The target is a MarR-type helix-turn-helix protein from Comamonadaceae, a member of a family of bacterial transcription regulators. The site spans two helices and the strands and loops beside them, and the binder is a nanobody.

Target sequence: MPNPDSTVRQLAALEQCLQISASHARIQRVLDEELGTYHGLSYSDFILLTRLLRADNQRLQVSALVPTMGVQASAVVRQLLPLEKTGWLQRDTQPAADGKRYVRLRPAGMGRLNEATQTVQQACAALV

Starting nanobody: QVQLVESGGGLVQAGGSLRLSCAASGRAVGSPIMAWFRQAPGKEREFVAAVVILKGTSYADSVKGRFTISRDNAKNTVFLQMNSLKPEDTAVYYCAATSGAYDISDPSEYDYWGQGTQVTVSS

Here is the predicted structure of the unmutated complex.
Amino acid sequence: MPNPDSTVRQLAALEQCLQISASHARIQRVLDEELGTYHGLSYSDFILLTRLLRADNQRLQVSALVPTMGVQASAVVRQLLPLEKTGWLQRDTQPAADGKRYVRLRPAGMGRLNEATQTVQQACAALV
Amino acid sequence: QVQLVESGGGLVQAGGSLRLSCAASGRAVGSPIMAWFRQAPGKEREFVAAVVILKGTSYADSVKGRFTISRDNAKNTVFLQMNSLKPEDTAVYYCAATSGAYDISDPSEYDYWGQGTQVTVSS
Repeated sequence: MPNPDSTVRQLAALEQCLQISASHARIQRVLDEELGTYHGLSYSDFILLTRLLRADNQRLQVSALVPTMGVQASAVVRQLLPLEKTGWLQRDTQPAADGKRYVRLRPAGMGRLNEATQTVQQACAALV
Repeated sequence: QVQLVESGGGLVQAGGSLRLSCAASGRAVGSPIMAWFRQAPGKEREFVAAVVILKGTSYADSVKGRFTISRDNAKNTVFLQMNSLKPEDTAVYYCAATSGAYDISDPSEYDYWGQGTQVTVSS
């Protein structure tokens, strides 16, 4: 049997996870709606493109997106496919000299993020 | 049509400060990437600083800690605050803007350029 102090800490940790999950769900619902309505973007796509924008030379290993997106690598790859078709990003077809596969934000993707910036900033200001 | 206009250049003693301004108009308004470049006589145009939507600011190593780029979206203006100026900072300073770039330090990726403003730092 765990001691009472560890049980209290485990229950408090659970409550914090539930609160974070609820906050995330509300933010995702609002931003998915706003981005979808005005820009044809999901919040998940916005997050992925922003991570690329913030990377050195707007370029990342595909594996570096896994922690950011919080999903399995296969799900990241599936998300990248339609985004590549839009011309917003480009995946390497061959591994780089270091043996790793990279993805890079293209100028058209930067433009899409630029169009969405005011919408996201205003929606986020209203949420916090 | 001129879509970027720099101002604030001049003569200053070493150790002094200057503040450059770049006003955007026309198609340069709202560019996601705005930057400052400089060119000394007989040298290639070199990157100084950039501001990028959703990312922030970037600086050339030679100016880091001394120069600060900022942007006022309401006025469509980008500023370069230059402190602790050195004679090596003497150059024509250019404002530039682009809708997208793979390498923000590469002048060939910028669509719009100002005419430049002279900064001269005397010893």

Residues are numbered sequentially along each chain, not by an antibody scheme. All structures and outcomes here are computed predictions, not laboratory measurements.

One target helix supplies F46, T50, L53 and R54, and the other runs from P107 to T117, with R104 and R106 just before it. Mutations are always in the nanobody, and each mutant is built on and compared with the working design, the best one so far.

I53V shortens a CDR2 residue that rests against the target's L113 and N114. The mutation is predicted to be harmful. The mutant has no reliable placement on the target, so we can only guess that the missing methyl group helps seat the loop in this version of the nanobody.

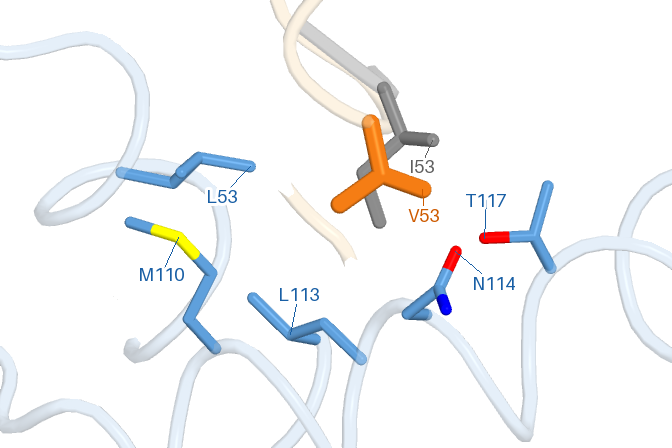
I53V beside target residues L53, M110, L113, N114 and T117, with the old side chain in gray, the new one in orange and the target in blue. In every panel, a dashed line is a polar contact in that particular model; the discussion ignores those that don't recur across predictions.

K55R alters a CDR2 lysine lying along the target's L53 and R54. The calculation finds little to choose between the two, and the lysine stays. Arginine is likewise long and positive, which may explain the tie, though its binding geometry is uncertain.

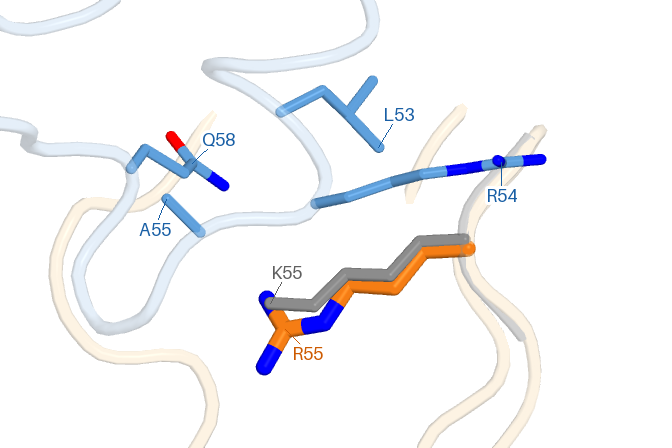
K55R with target residues L53, R54, A55 and Q58.

G30K+P32M changes CDR1, where G30 makes a backbone hydrogen bond to the target's N114 and P32 touches M110 and N114. The modelled interface deteriorates, and no dependable pose emerges. Either long side chain could crowd the helix.

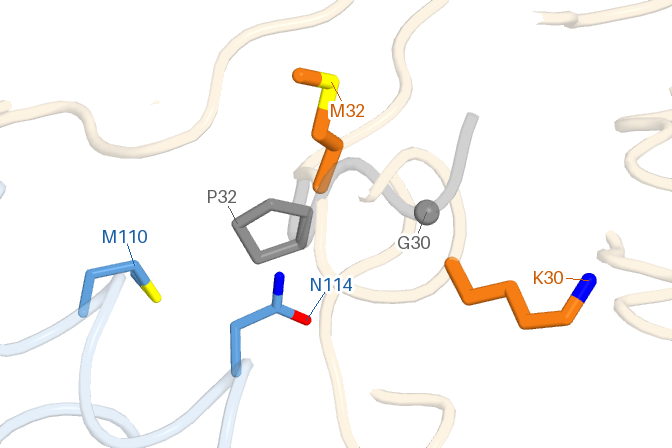
G30K+P32M laid onto the earlier design's pose, with target residues M110 and N114.

G30A+G100L replaces that same CDR1 glycine and another in CDR3, which only grazes the target's P107 and M110. The pair is disfavored by the calculation, which cannot settle on a pose. Glycine permits backbone shapes that other residues resist, so either loop might be strained.

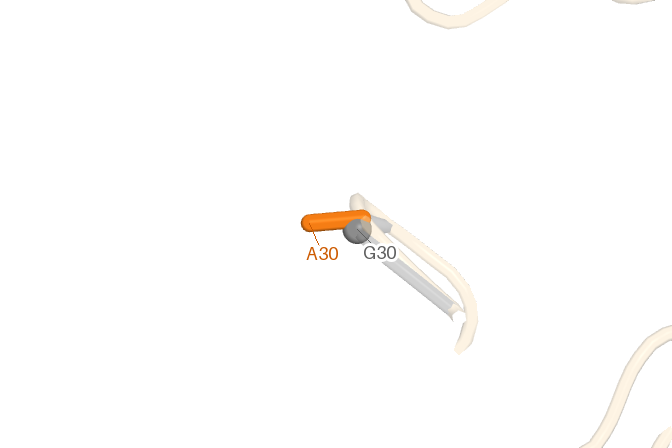
G30A laid onto the earlier design's pose, with no target residue close enough to be drawn.

P32A+S99Q swaps the proline against the target's M110 and N114, along with a CDR3 serine that just brushes P107, M110 and G111. This is predicted to boost binding greatly, and it becomes the working design. A32 keeps the proline's partners, while Q99 forms a backbone-to-backbone hydrogen bond with G111 and also bonds to N114.

Elsewhere, the nanobody's K55 gains hydrogen bonds to the target's Q58 and the backbone of L53 and A55, while its L54 loses touch with F46. Glutamine's longer reach and the removal of a rigid proline could both contribute.

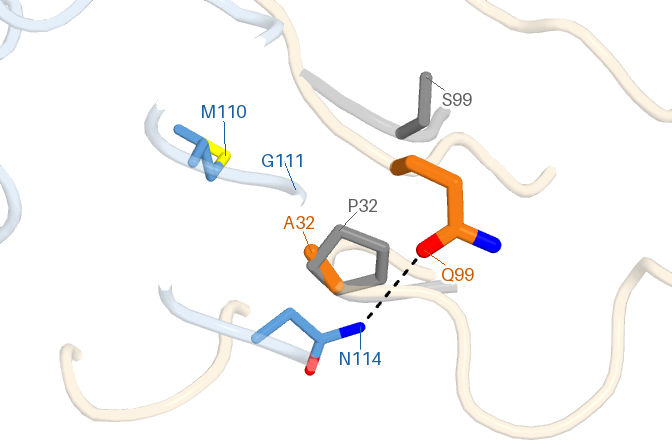
P32A+S99Q with target residues M110, G111 and N114.

G30D puts an acid at the position whose backbone bonds to the target's N114. It is predicted to destabilize the complex severely. That bond survives, so the contacts do not explain the loss, though the added negative charge is a suspect.

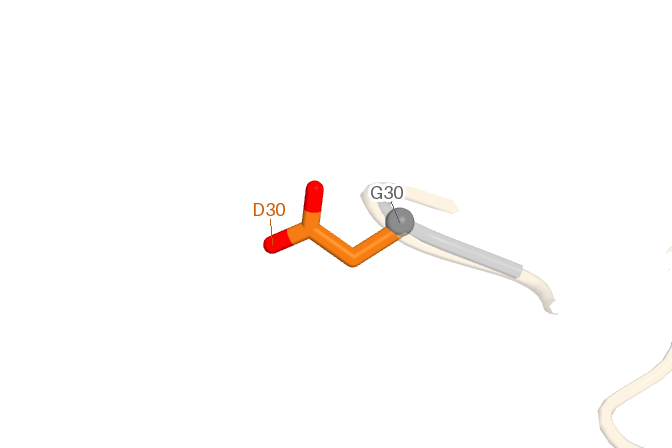
G30D, with no target residue near enough to be shown.

Q99V replaces the glutamine bonded to the target's G111 and N114 with a short, branched hydrocarbon. Binding is predicted to diminish. Valine retains the backbone bond to G111 but cannot offer N114 a side-chain hydrogen bond, suggesting that a polar group with some reach is valuable here.

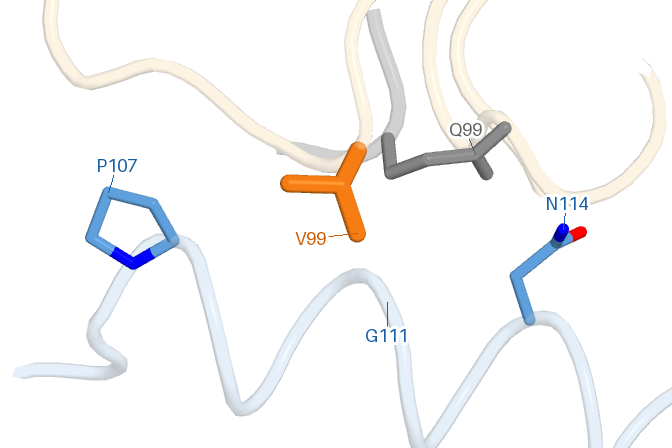
Q99V with target residues P107, G111 and N114.

L54R+Y102K introduces two positive charges. The nanobody's L54 nestles among the target's T50, L53, L113 and T117 and makes a backbone bond to R54, while Y102 in CDR3 lies against R104, R106 and P107. The calculation strongly disfavors this mutant and gives no trustworthy pose. Arginine in a largely greasy patch and lysine beside two arginines are both plausible causes.

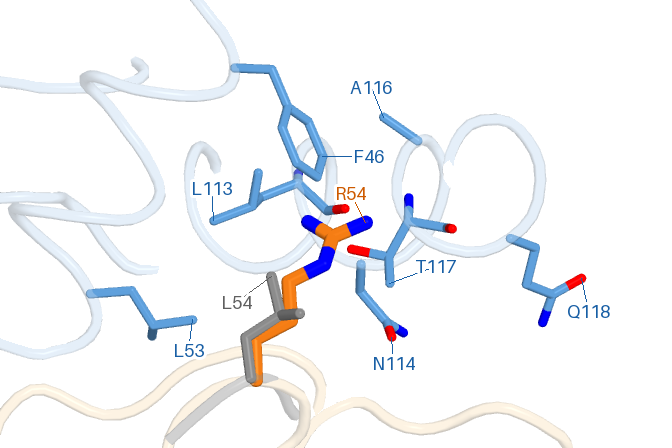
L54R laid onto the earlier design's pose, with target residues F46, L53, L113, N114, A116, T117 and Q118.

I53V+Q99R combines a trim of the isoleucine, now touching the target's L53 and N114, with a change to the glutamine bonded to G111 and N114. The pair is predicted to be harmless but no better, so it is not kept.

V53 meets the target's N114 and T117. R99 gives up the glutamine's bonds, leans on G111 and forms a salt bridge with E115, but also approaches the like-charged R112. The nanobody's L54 regains F46, and its K55 loses Q58. These gains and losses may roughly cancel.

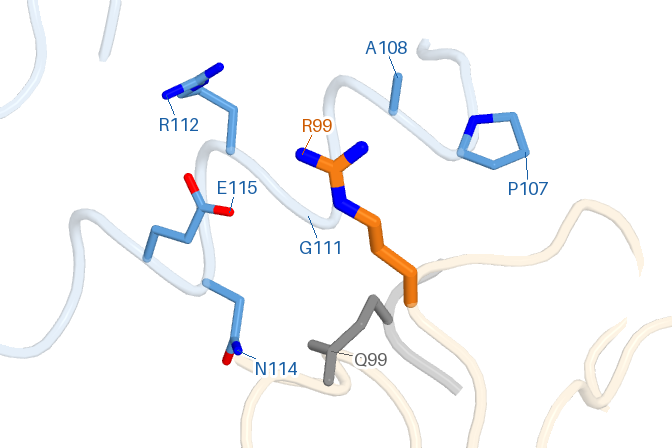
Q99R with target residues P107, A108, G111, R112, N114 and E115.

I33Y+L54N enlarges a CDR1 residue touching the target's M110 and makes polar the leucine that sits among T50, L53, L113 and T117. The modelled interface deteriorates sharply, leaving the pose unresolved. Tyrosine may be too bulky, or asparagine may be a poor match for the leucine's nonpolar surroundings.

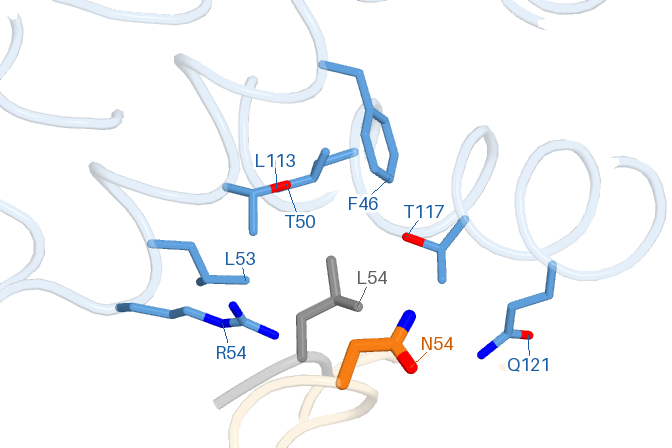
L54N laid onto the earlier design's pose, with target residues F46, T50, L53, R54, L113, T117 and Q121.

I53L+G100V moves the branch in the side chain touching the target's L53 and N114, and replaces the glycine skimming P107 and M110. This is predicted to be very harmful, with no clear docking arrangement. Both mutants that fill out position 100 fare worse, hinting at a need for glycine, but each carries a second mutation.

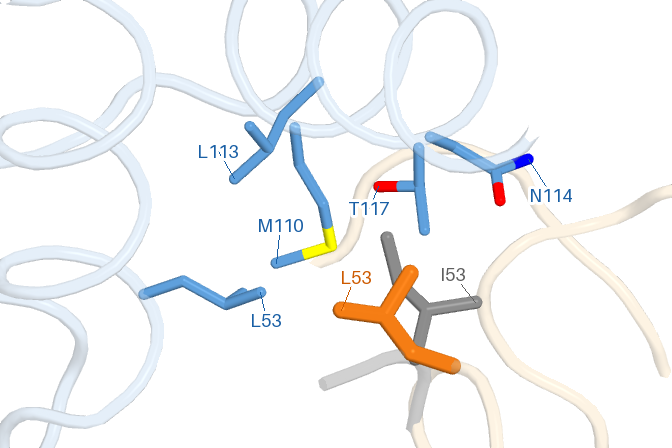
I53L laid onto the earlier design's pose, with target residues L53, M110, L113, N114 and T117.

K55Y+Y102F removes the lysine that bonds to the target's Q58 and the backbone of L53 and A55, and strips the hydroxyl from the tyrosine against R104, R106 and P107. Predicted binding diminishes steeply, and the mutant's position is uncertain. Losing either the flexible amine or the hydroxyl could be responsible.

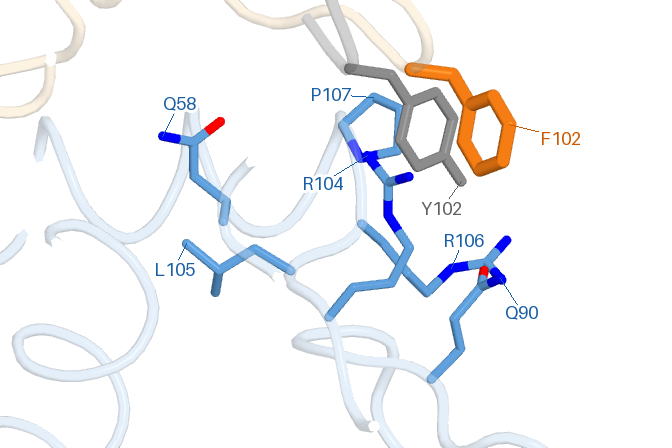
Y102F with target residues Q58, Q90, R104, L105, R106 and P107.

I33V takes a methyl group off the residue touching the target's M110. The mutation is predicted to stabilize the complex and joins the working design. V33 still meets M110, and the nanobody's L54 recovers its contact with F46, although K55 loses its bonds to A55 and Q58. The smaller side chain may let the loops settle more comfortably.

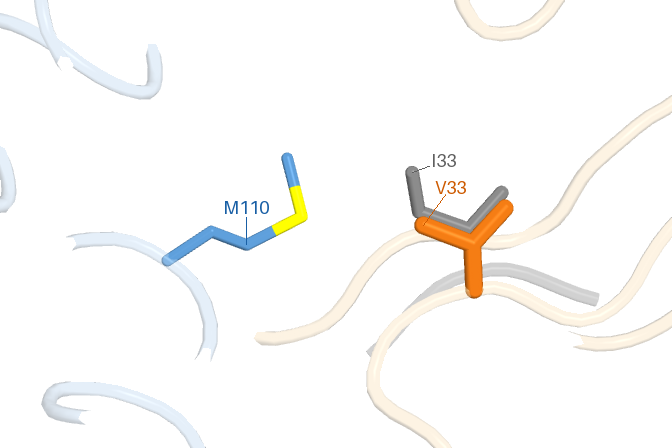
I33V with target residue M110.

G30N places a neutral amide at the glycine whose backbone bonds to the target's N114. The calculation is essentially indifferent, and glycine is retained. The bond persists. Asparagine is about the size of aspartate, so charge seems a likelier reason than bulk for the G30D result, although the two were tried in slightly different designs.

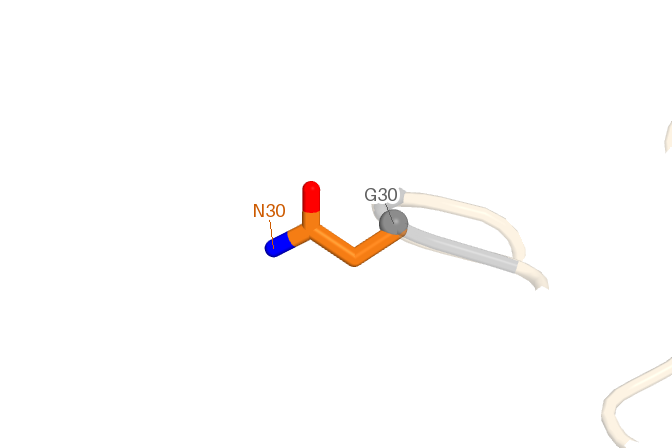
G30N, with no target residue within drawing range.

V29S+I53V pairs a change at a CDR1 valine that has no lasting target contact with a shortening of the isoleucine against the target's L113 and N114. The modelled interface improves, and both mutations are carried forward. S29 also stays clear of the target, while V53 touches N114 and T117. Since I53V alone was disfavored in the starting design, the gain may come from S29, from a valine that suits the revised loops, or from both.

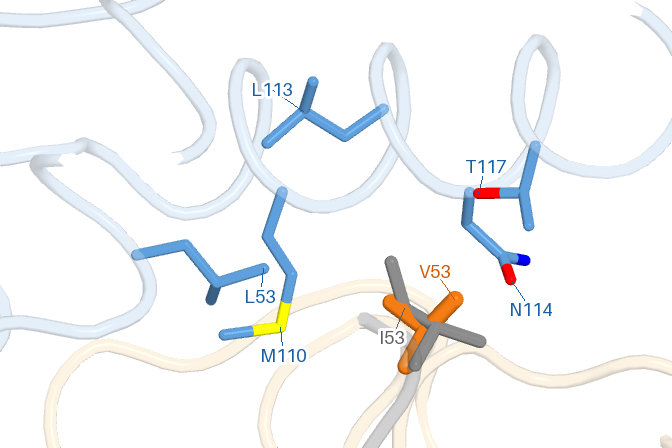
I53V with target residues L53, M110, L113, N114 and T117.

The best design overall is therefore V29S+P32A+I33V+I53V+S99Q. The calculation favors it far above the start and is confident in its interface.

Final nanobody: QVQLVESGGGLVQAGGSLRLSCAASGRASGSAVMAWFRQAPGKEREFVAAVVVLKGTSYADSVKGRFTISRDNAKNTVFLQMNSLKPEDTAVYYCAATQGAYDISDPSEYDYWGQGTQVTVSS

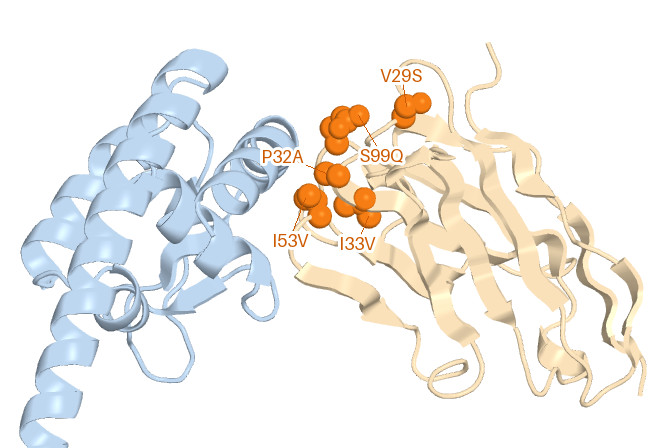
The whole final complex, with the target in pale blue, the nanobody in pale orange and the side chains that differ from the start as orange spheres.

Against this target, the predictions favor compact nonpolar residues along the helix bearing M110, N114 and T117, here the nanobody's A32, V33 and V53, though only the benefit of V33 is isolated. They also favor hydrogen bonds to that helix: the backbone of position 30 meets N114, and a long, polar glutamine at 99 engages G111 and N114.

In CDR2, the favored design keeps hydrophobic L54 against the target's F46, L53, L113 and T117, and a long, positive residue at 55 beside L53 and R54. In CDR3, the backbone of A101 bonds to the target's Q58, while Y102 lies against R104, R106 and P107 and hydrogen-bonds to Q90 and R106, a role suited to an aromatic ring with a polar tip.

The predictions argue most directly against aspartate at the nanobody's position 30 and valine at 99. With less certainty, because these mutations came in pairs, they also discourage bulk at 32, 33 and 100, polar or charged side chains at 54, and giving up the lysine at 55 for an aromatic or the tyrosine at 102 for lysine or phenylalanine.